Reading a nanobody interface one swap at a time

The surface covered here is a patch of strands, flanked by a loop and the end of a helix, where nonpolar side chains lie among charged ones. It belongs to a bacterial enzyme, 2,3,4,5-tetrahydropyridine-2,6-dicarboxylate N-succinyltransferase, and the binder is a nanobody. All structures and changes in binding below are computed, and none is measured.

Target sequence: MPVVVEDGAFIGSRSIIVEGVRIKKGAVIGANVTLTSSTPIIDVTGKEPVEVKGVVEENSVVIPGTRPKEFPSGIFNTPCALVIGKRKESTDEKTSLNDALRTFGVEV

Starting nanobody: QVQLVESGGGLVQPGGSLRLSCAASGFTFPININAWFRQAPGKEREGVSWLISSNGITTYVDSVKDRFTISRHNANNTVYLQMNMLKPEDTAIYYCAAFVFPVERGKDKIYLYWGQGTQVTVSS

In silico complex, binder last:
């Protein structure tokens, strides 16, 4: 399955998007985010947490996150992705991106 | 056993300030994200601000950006929301929230804990 990156999406430095992953319109992926078909993408913006895999929804602002995982030698944090906000529509795509990066403190 | 207790709400005039506090106790796993949500009359509960423990990033919805500040004082396990330049549309019940990503016997469950809420009223 190919990688799909829709119009207006931004992929930050050193991020890795693996085949089968769709990055929907206007999404902002921060630096050092690894998205595989199995990487948890956890939306923490709503009144209930939403976890999905393989798709970053439109205008989502995404940063690296971690979650604990149990191994024989103990519990250690492993990478996930966090949706921490939504980008607003704008007549100037570059201005909208810069506003989102600044508003949500996203490193790119 | 887990508790989040808000305080600091009240009645304030437009342009005024309030500082909300959220004391956390009884957590057996580290809190991954501290957050403030609010619910205005007749509306759904919405997120306001988040503080991510792993990297210290704070974020805000646009409507409160530059007016509200979330912070955490680890020594007393308390999260604050400093609210400045308050407007009538900020009137709501404010809830402290904690996201916990525990390892629970091979299940990748996400827990979201809520306080009981504190009323903030901005009269115009």

Residues are numbered sequentially along each chain, not by an antibody scheme. Every swap is in the binder, and each trial is compared with the working design, the best one so far.

Trial 1 makes I110→L in CDR3, giving what is likely a much poorer binder. I110 rests against the target's I42 and P49, whereas the leucine variant cannot be placed reliably on the target. The two side chains are the same size, so the fit may depend on isoleucine's branch next to the backbone.

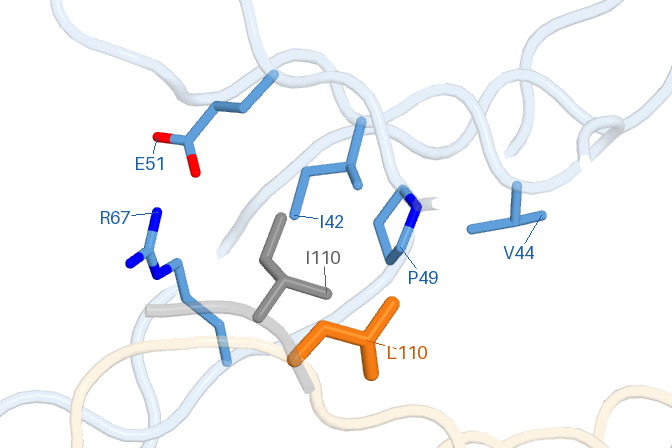
I110→L near target I42, V44, P49, E51 and R67, with the old side chain gray, the new one orange and target residues blue. These views use one predicted model apiece and draw its polar contacts as dashes; the description keeps to bonds found in a majority of the models.

When trial 2 applies I52→V in CDR2, predicted binding stays about the same. Isoleucine reaches the target's I63 and L82, and the shorter valine keeps only I63. The L82 contact seems to add little here. With no gain, I52 stays.

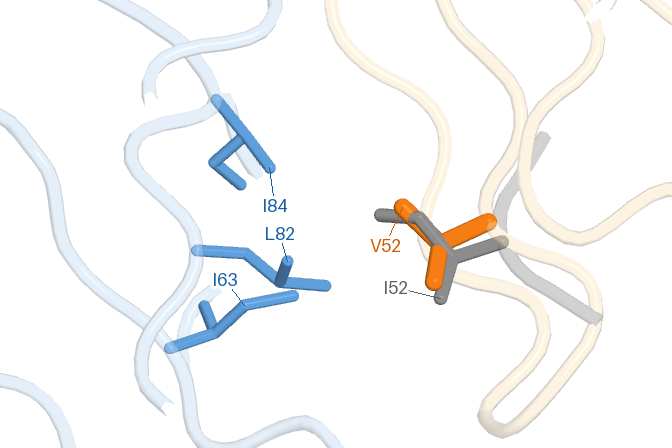
I52→V near target I63, L82 and I84.

Following T58→S in CDR2 and F101→L in CDR3, trial 3, predicted affinity falls sharply. T58 only grazes the target's F104, but F101 sits among its I42, R67, P68 and L82. The variant has no dependable docked position. Losing the ring is the likelier cause, though the pair does not isolate it.

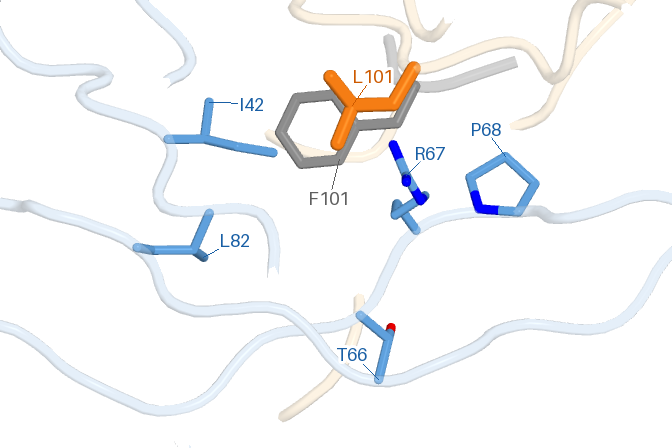
F101→L near target I42, T66, R67, P68 and L82.

Trial 4, F101→D alone, likely yields a far weaker binder. The ring's contacts give way to an uncertain placement. Aspartate is short and charged, and presumably suits a largely nonpolar hollow badly, even with the target's R67 nearby.

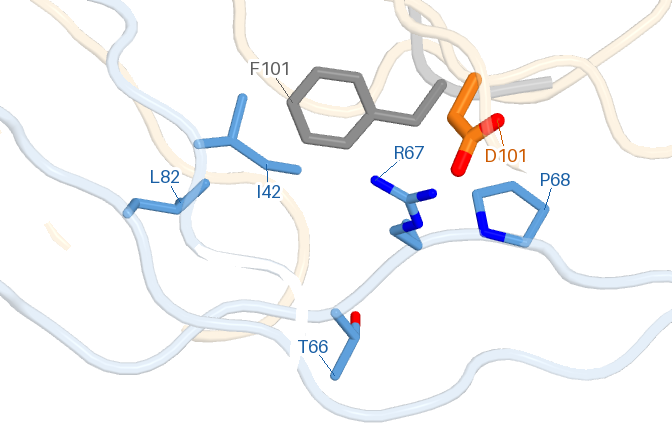
F101→D near target I42, T66, R67, P68 and L82.

With D108→W and I110→E in CDR3, trial 5, binding should weaken greatly. The backbone of D108 hydrogen-bonds to the target's R67, and I110 covers its I42 and P49. No clear complex emerges for the variant. Either the added bulk or a charge against nonpolar residues could be responsible.

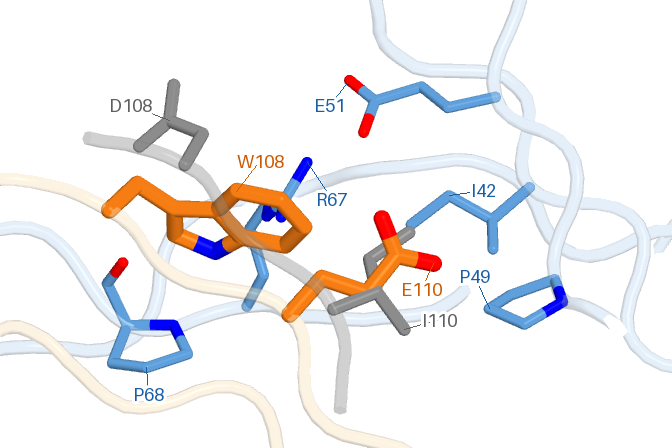
D108→W and I110→E, overlaid on the earlier design's pose, near target I42, P49, E51, R67 and P68.

After F101→Y in trial 6, computed affinity drops steeply. Tyrosine keeps the ring and adds only a hydroxyl, yet this variant also lacks a settled position. The hollow by the target's I42 and L82 probably has no room or no bonding partner for that group.

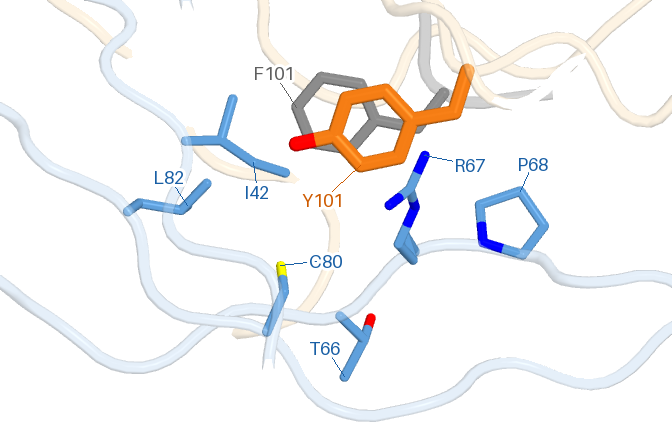
F101→Y near target I42, T66, R67, P68, C80 and L82.

Trial 7 pairs V103→F with L112→R, both in CDR3, and is likely much worse than the working design. V103 nestles against the target's P68, K69, E70 and I75, while L112 lies on its P49. The variant cannot be docked with confidence. Crowding at 103 and charge at 112 are both plausible causes.

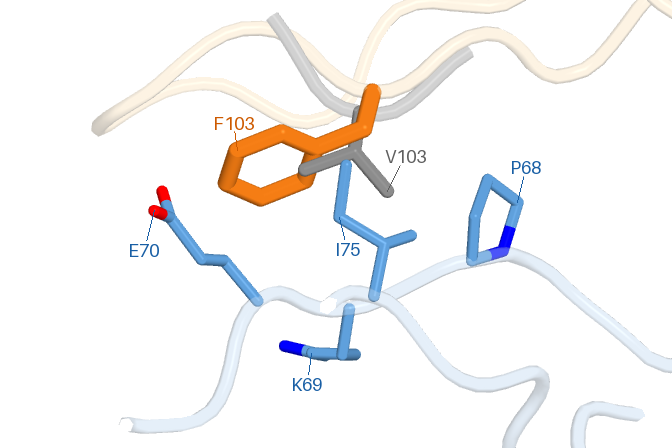
V103→F near target P68, K69, E70 and I75.

When trial 8 applies I57→F in CDR2 and D108→S in CDR3, binding should strengthen. Isoleucine touches only the target's I63, whereas the ring also reaches its I84 and G105. Serine gives up the backbone hydrogen bond to target R67, and the binder's T59 gains one to the backbone of target F104. Wider nonpolar coverage may explain the gain, but the credit belongs to the pair. Both swaps enter the working design.

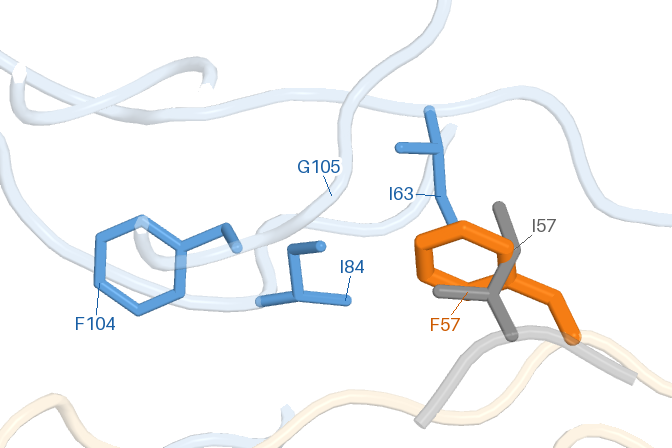
I57→F near target I63, I84, F104 and G105.

Following P102→L in CDR3, trial 9, predicted affinity increases. Both residues merely brush the target's P68, so local contacts do not explain the result, although the binder's T59 now leans on target F104. Removing proline may let the loop settle differently. L102 is carried forward.

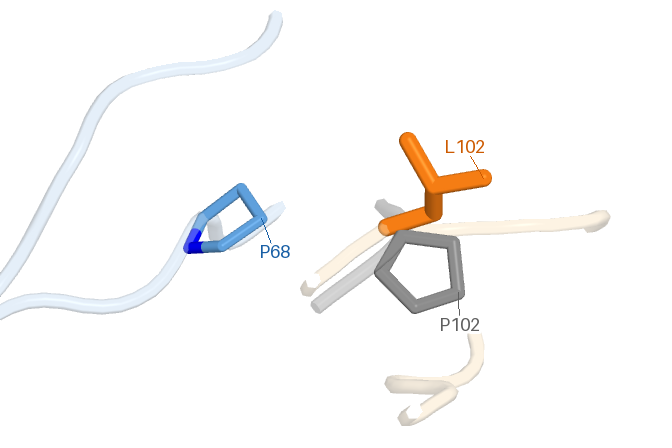
P102→L near target P68.

Trial 10 combines F57→I with L112→A and likely gives a much poorer binder. Position 57 loses the target's I84 and G105, and position 112 keeps target P49 but loses K47. The binder's framework W114 gains a hydrogen bond to the backbone of K47, but its R45 comes close to that lysine's like charge. Both swaps shrink nonpolar side chains, and their effects cannot be separated.

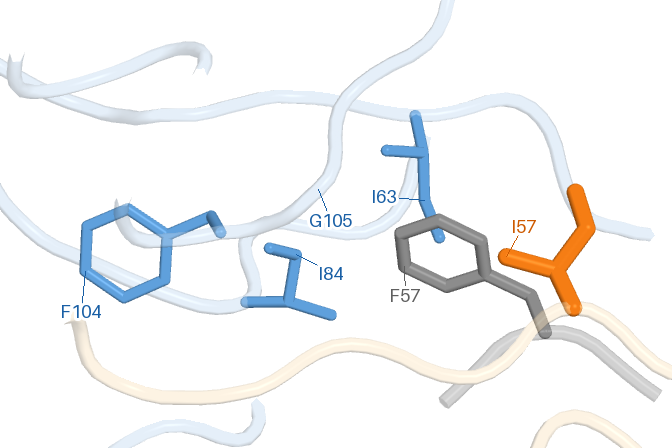
F57→I near target I63, I84, F104 and G105.

With I33→F in CDR1, trial 11, binding is expected to weaken severely. I33 fits against the target's V44 and L82, and the variant finds no reliable arrangement. This space probably cannot take a ring.

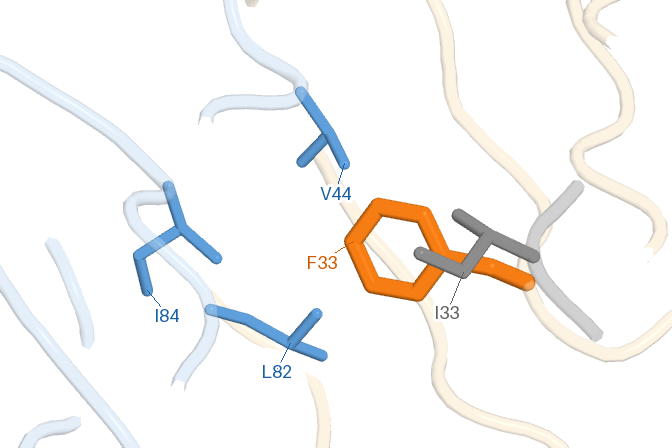
I33→F near target V44, L82 and I84.

After N55→F in CDR2 and F101→M and L112→Y in CDR3, trial 12, modelled affinity decreases greatly. N55 skims the target's P64, F101 fills its hollow, and L112 meets target K47 and P49. The variant's placement is uncertain. No single swap can be blamed, though the result agrees with the other replacements of F101.

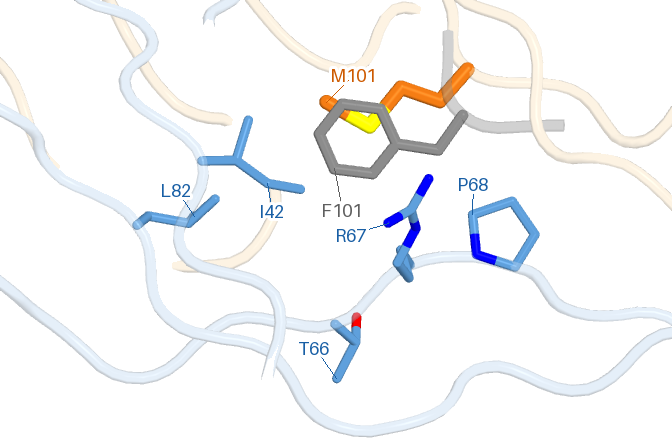
F101→M near target I42, T66, R67, P68 and L82.

Trial 13, S54→E in CDR2, likely makes a better binder. Serine scarcely reaches the target's T66, while glutamate lies against it and forms a hydrogen bond. The binder's S108 also gains a bond to the backbone of target P68. The longer polar side chain seems to bridge a gap, and E54 joins the working design.

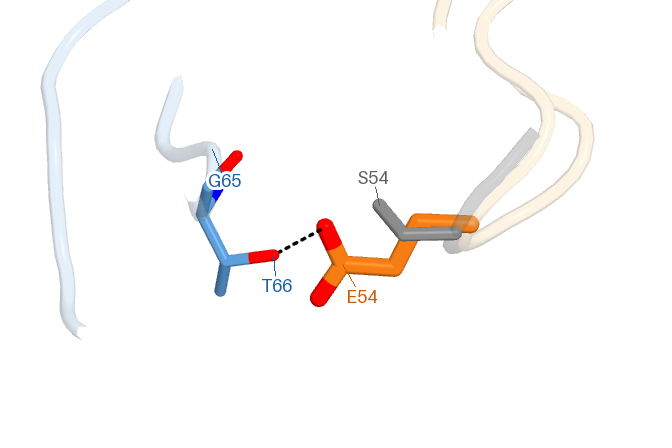
S54→E near target G65 and T66.

When trial 14 applies L102→Q and I110→L, binding should weaken. Glutamine makes no lasting contact, and leucine at 110 keeps the target's P49 but loses I42. The binder's S108 gains contacts with target R67 and P68, yet its F101 slips off target L82 and its V103 off target K69. As in trial 1, leucine may fit poorly at 110, though Q102 could contribute.

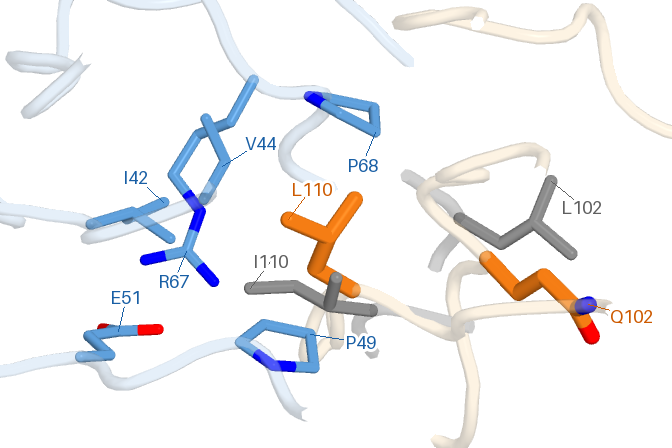
L102→Q and I110→L near target I42, V44, P49, E51, R67 and P68.

Following L102→S, I110→V and L112→V in trial 15, predicted affinity rises. Where L102 only brushed the target's P68, S102 bonds through its backbone to target R67. V110 holds the target's I42 and P49 and adds E51, while V112 stays on P49. Valine shares isoleucine's early branch, which supports the idea that shape matters at 110, but no swap is isolated. All three are kept.

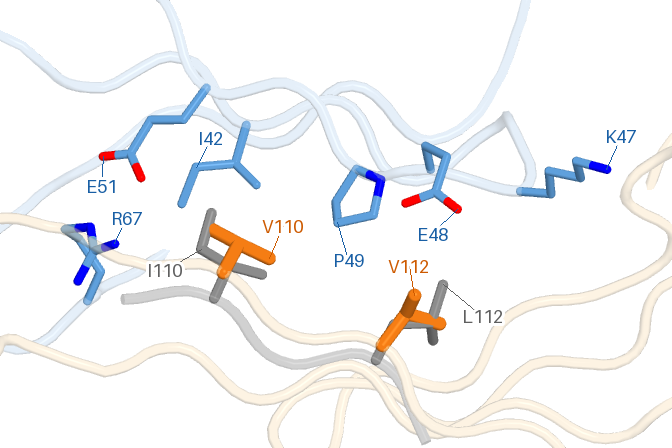
I110→V and L112→V near target I42, K47, E48, P49, E51 and R67.

Trial 16 makes F99→I in CDR3, likely a far poorer binder. The ring spans the target's V44 and P49, and isoleucine retains only V44. Nonpolar character alone seems insufficient without the reach to cover both.

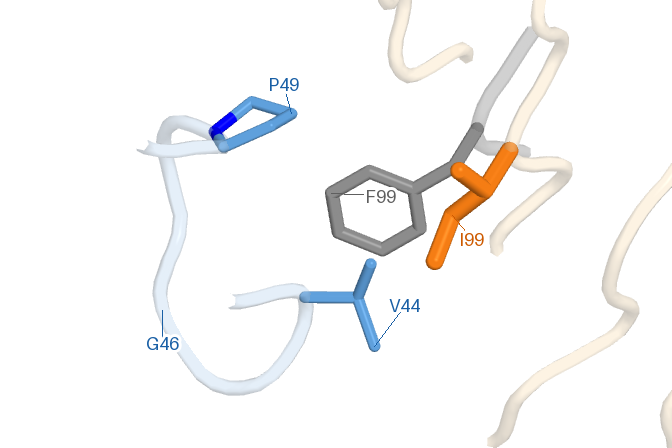
F99→I near target V44, G46 and P49.

With T59→N in CDR2 and S108→A in CDR3, trial 17, binding should weaken greatly. T59 touches the target's I84 and F104 and bonds to the F104 backbone. Asparagine leaves F104 and bonds to the I84 backbone instead. The binder's W50 and I52 gain contacts, but its F57 loses target G105 and its D62 loses target T103. Position 108 has only faint contact before and after, so a lost grip on the helix end is the likelier explanation.

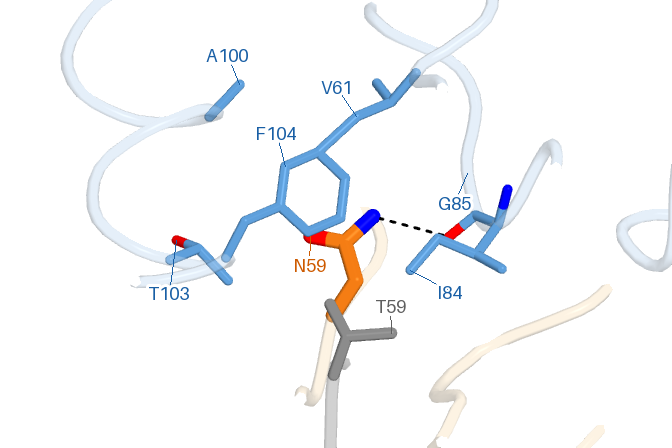
T59→N near target V61, I84, G85, A100, T103 and F104.

The best design overall comes from trial 15 and carries S54→E, I57→F, P102→S, D108→S, I110→V and L112→V. It is predicted to bind far better than the starting nanobody, and its interface is modelled with confidence.

Final nanobody: QVQLVESGGGLVQPGGSLRLSCAASGFTFPININAWFRQAPGKEREGVSWLISENGFTTYVDSVKDRFTISRHNANNTVYLQMNMLKPEDTAIYYCAAFVFSVERGKSKVYVYWGQGTQVTVSS

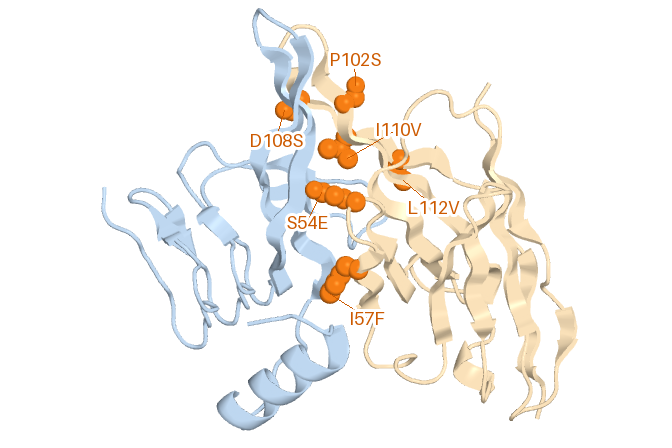
The final complex, with the target pale blue, the binder pale orange and side chains that differ from the start as orange spheres.

For this target, the predictions favor closely fitted nonpolar side chains at the center. They favor phenylalanine at binder position 101, against target I42, R67, P68 and L82, and at 99, across target V44 and P49. Beside these rings they favor compact, branched residues: isoleucine at 33, valine at 103, valine or isoleucine at 110, and valine or leucine at 112. The framework's F37, R45, W50 and W114 line the target's V44 to K47 loop, but were never varied.

Toward the edges, the predictions favor glutamate at 54 to reach target T66, a ring at 57 over target I63 and I84, and threonine at 59 against target F104. Serines at 102 and 108 belong to the best design, though neither was tested alone. The predictions disfavor replacing F101, even with tyrosine, shortening F99, putting a ring at 33 or placing leucine at 110. Bulk at 103 or 108, charge at 110 or 112 and asparagine at 59 also look unfavorable, but were tried only alongside other swaps.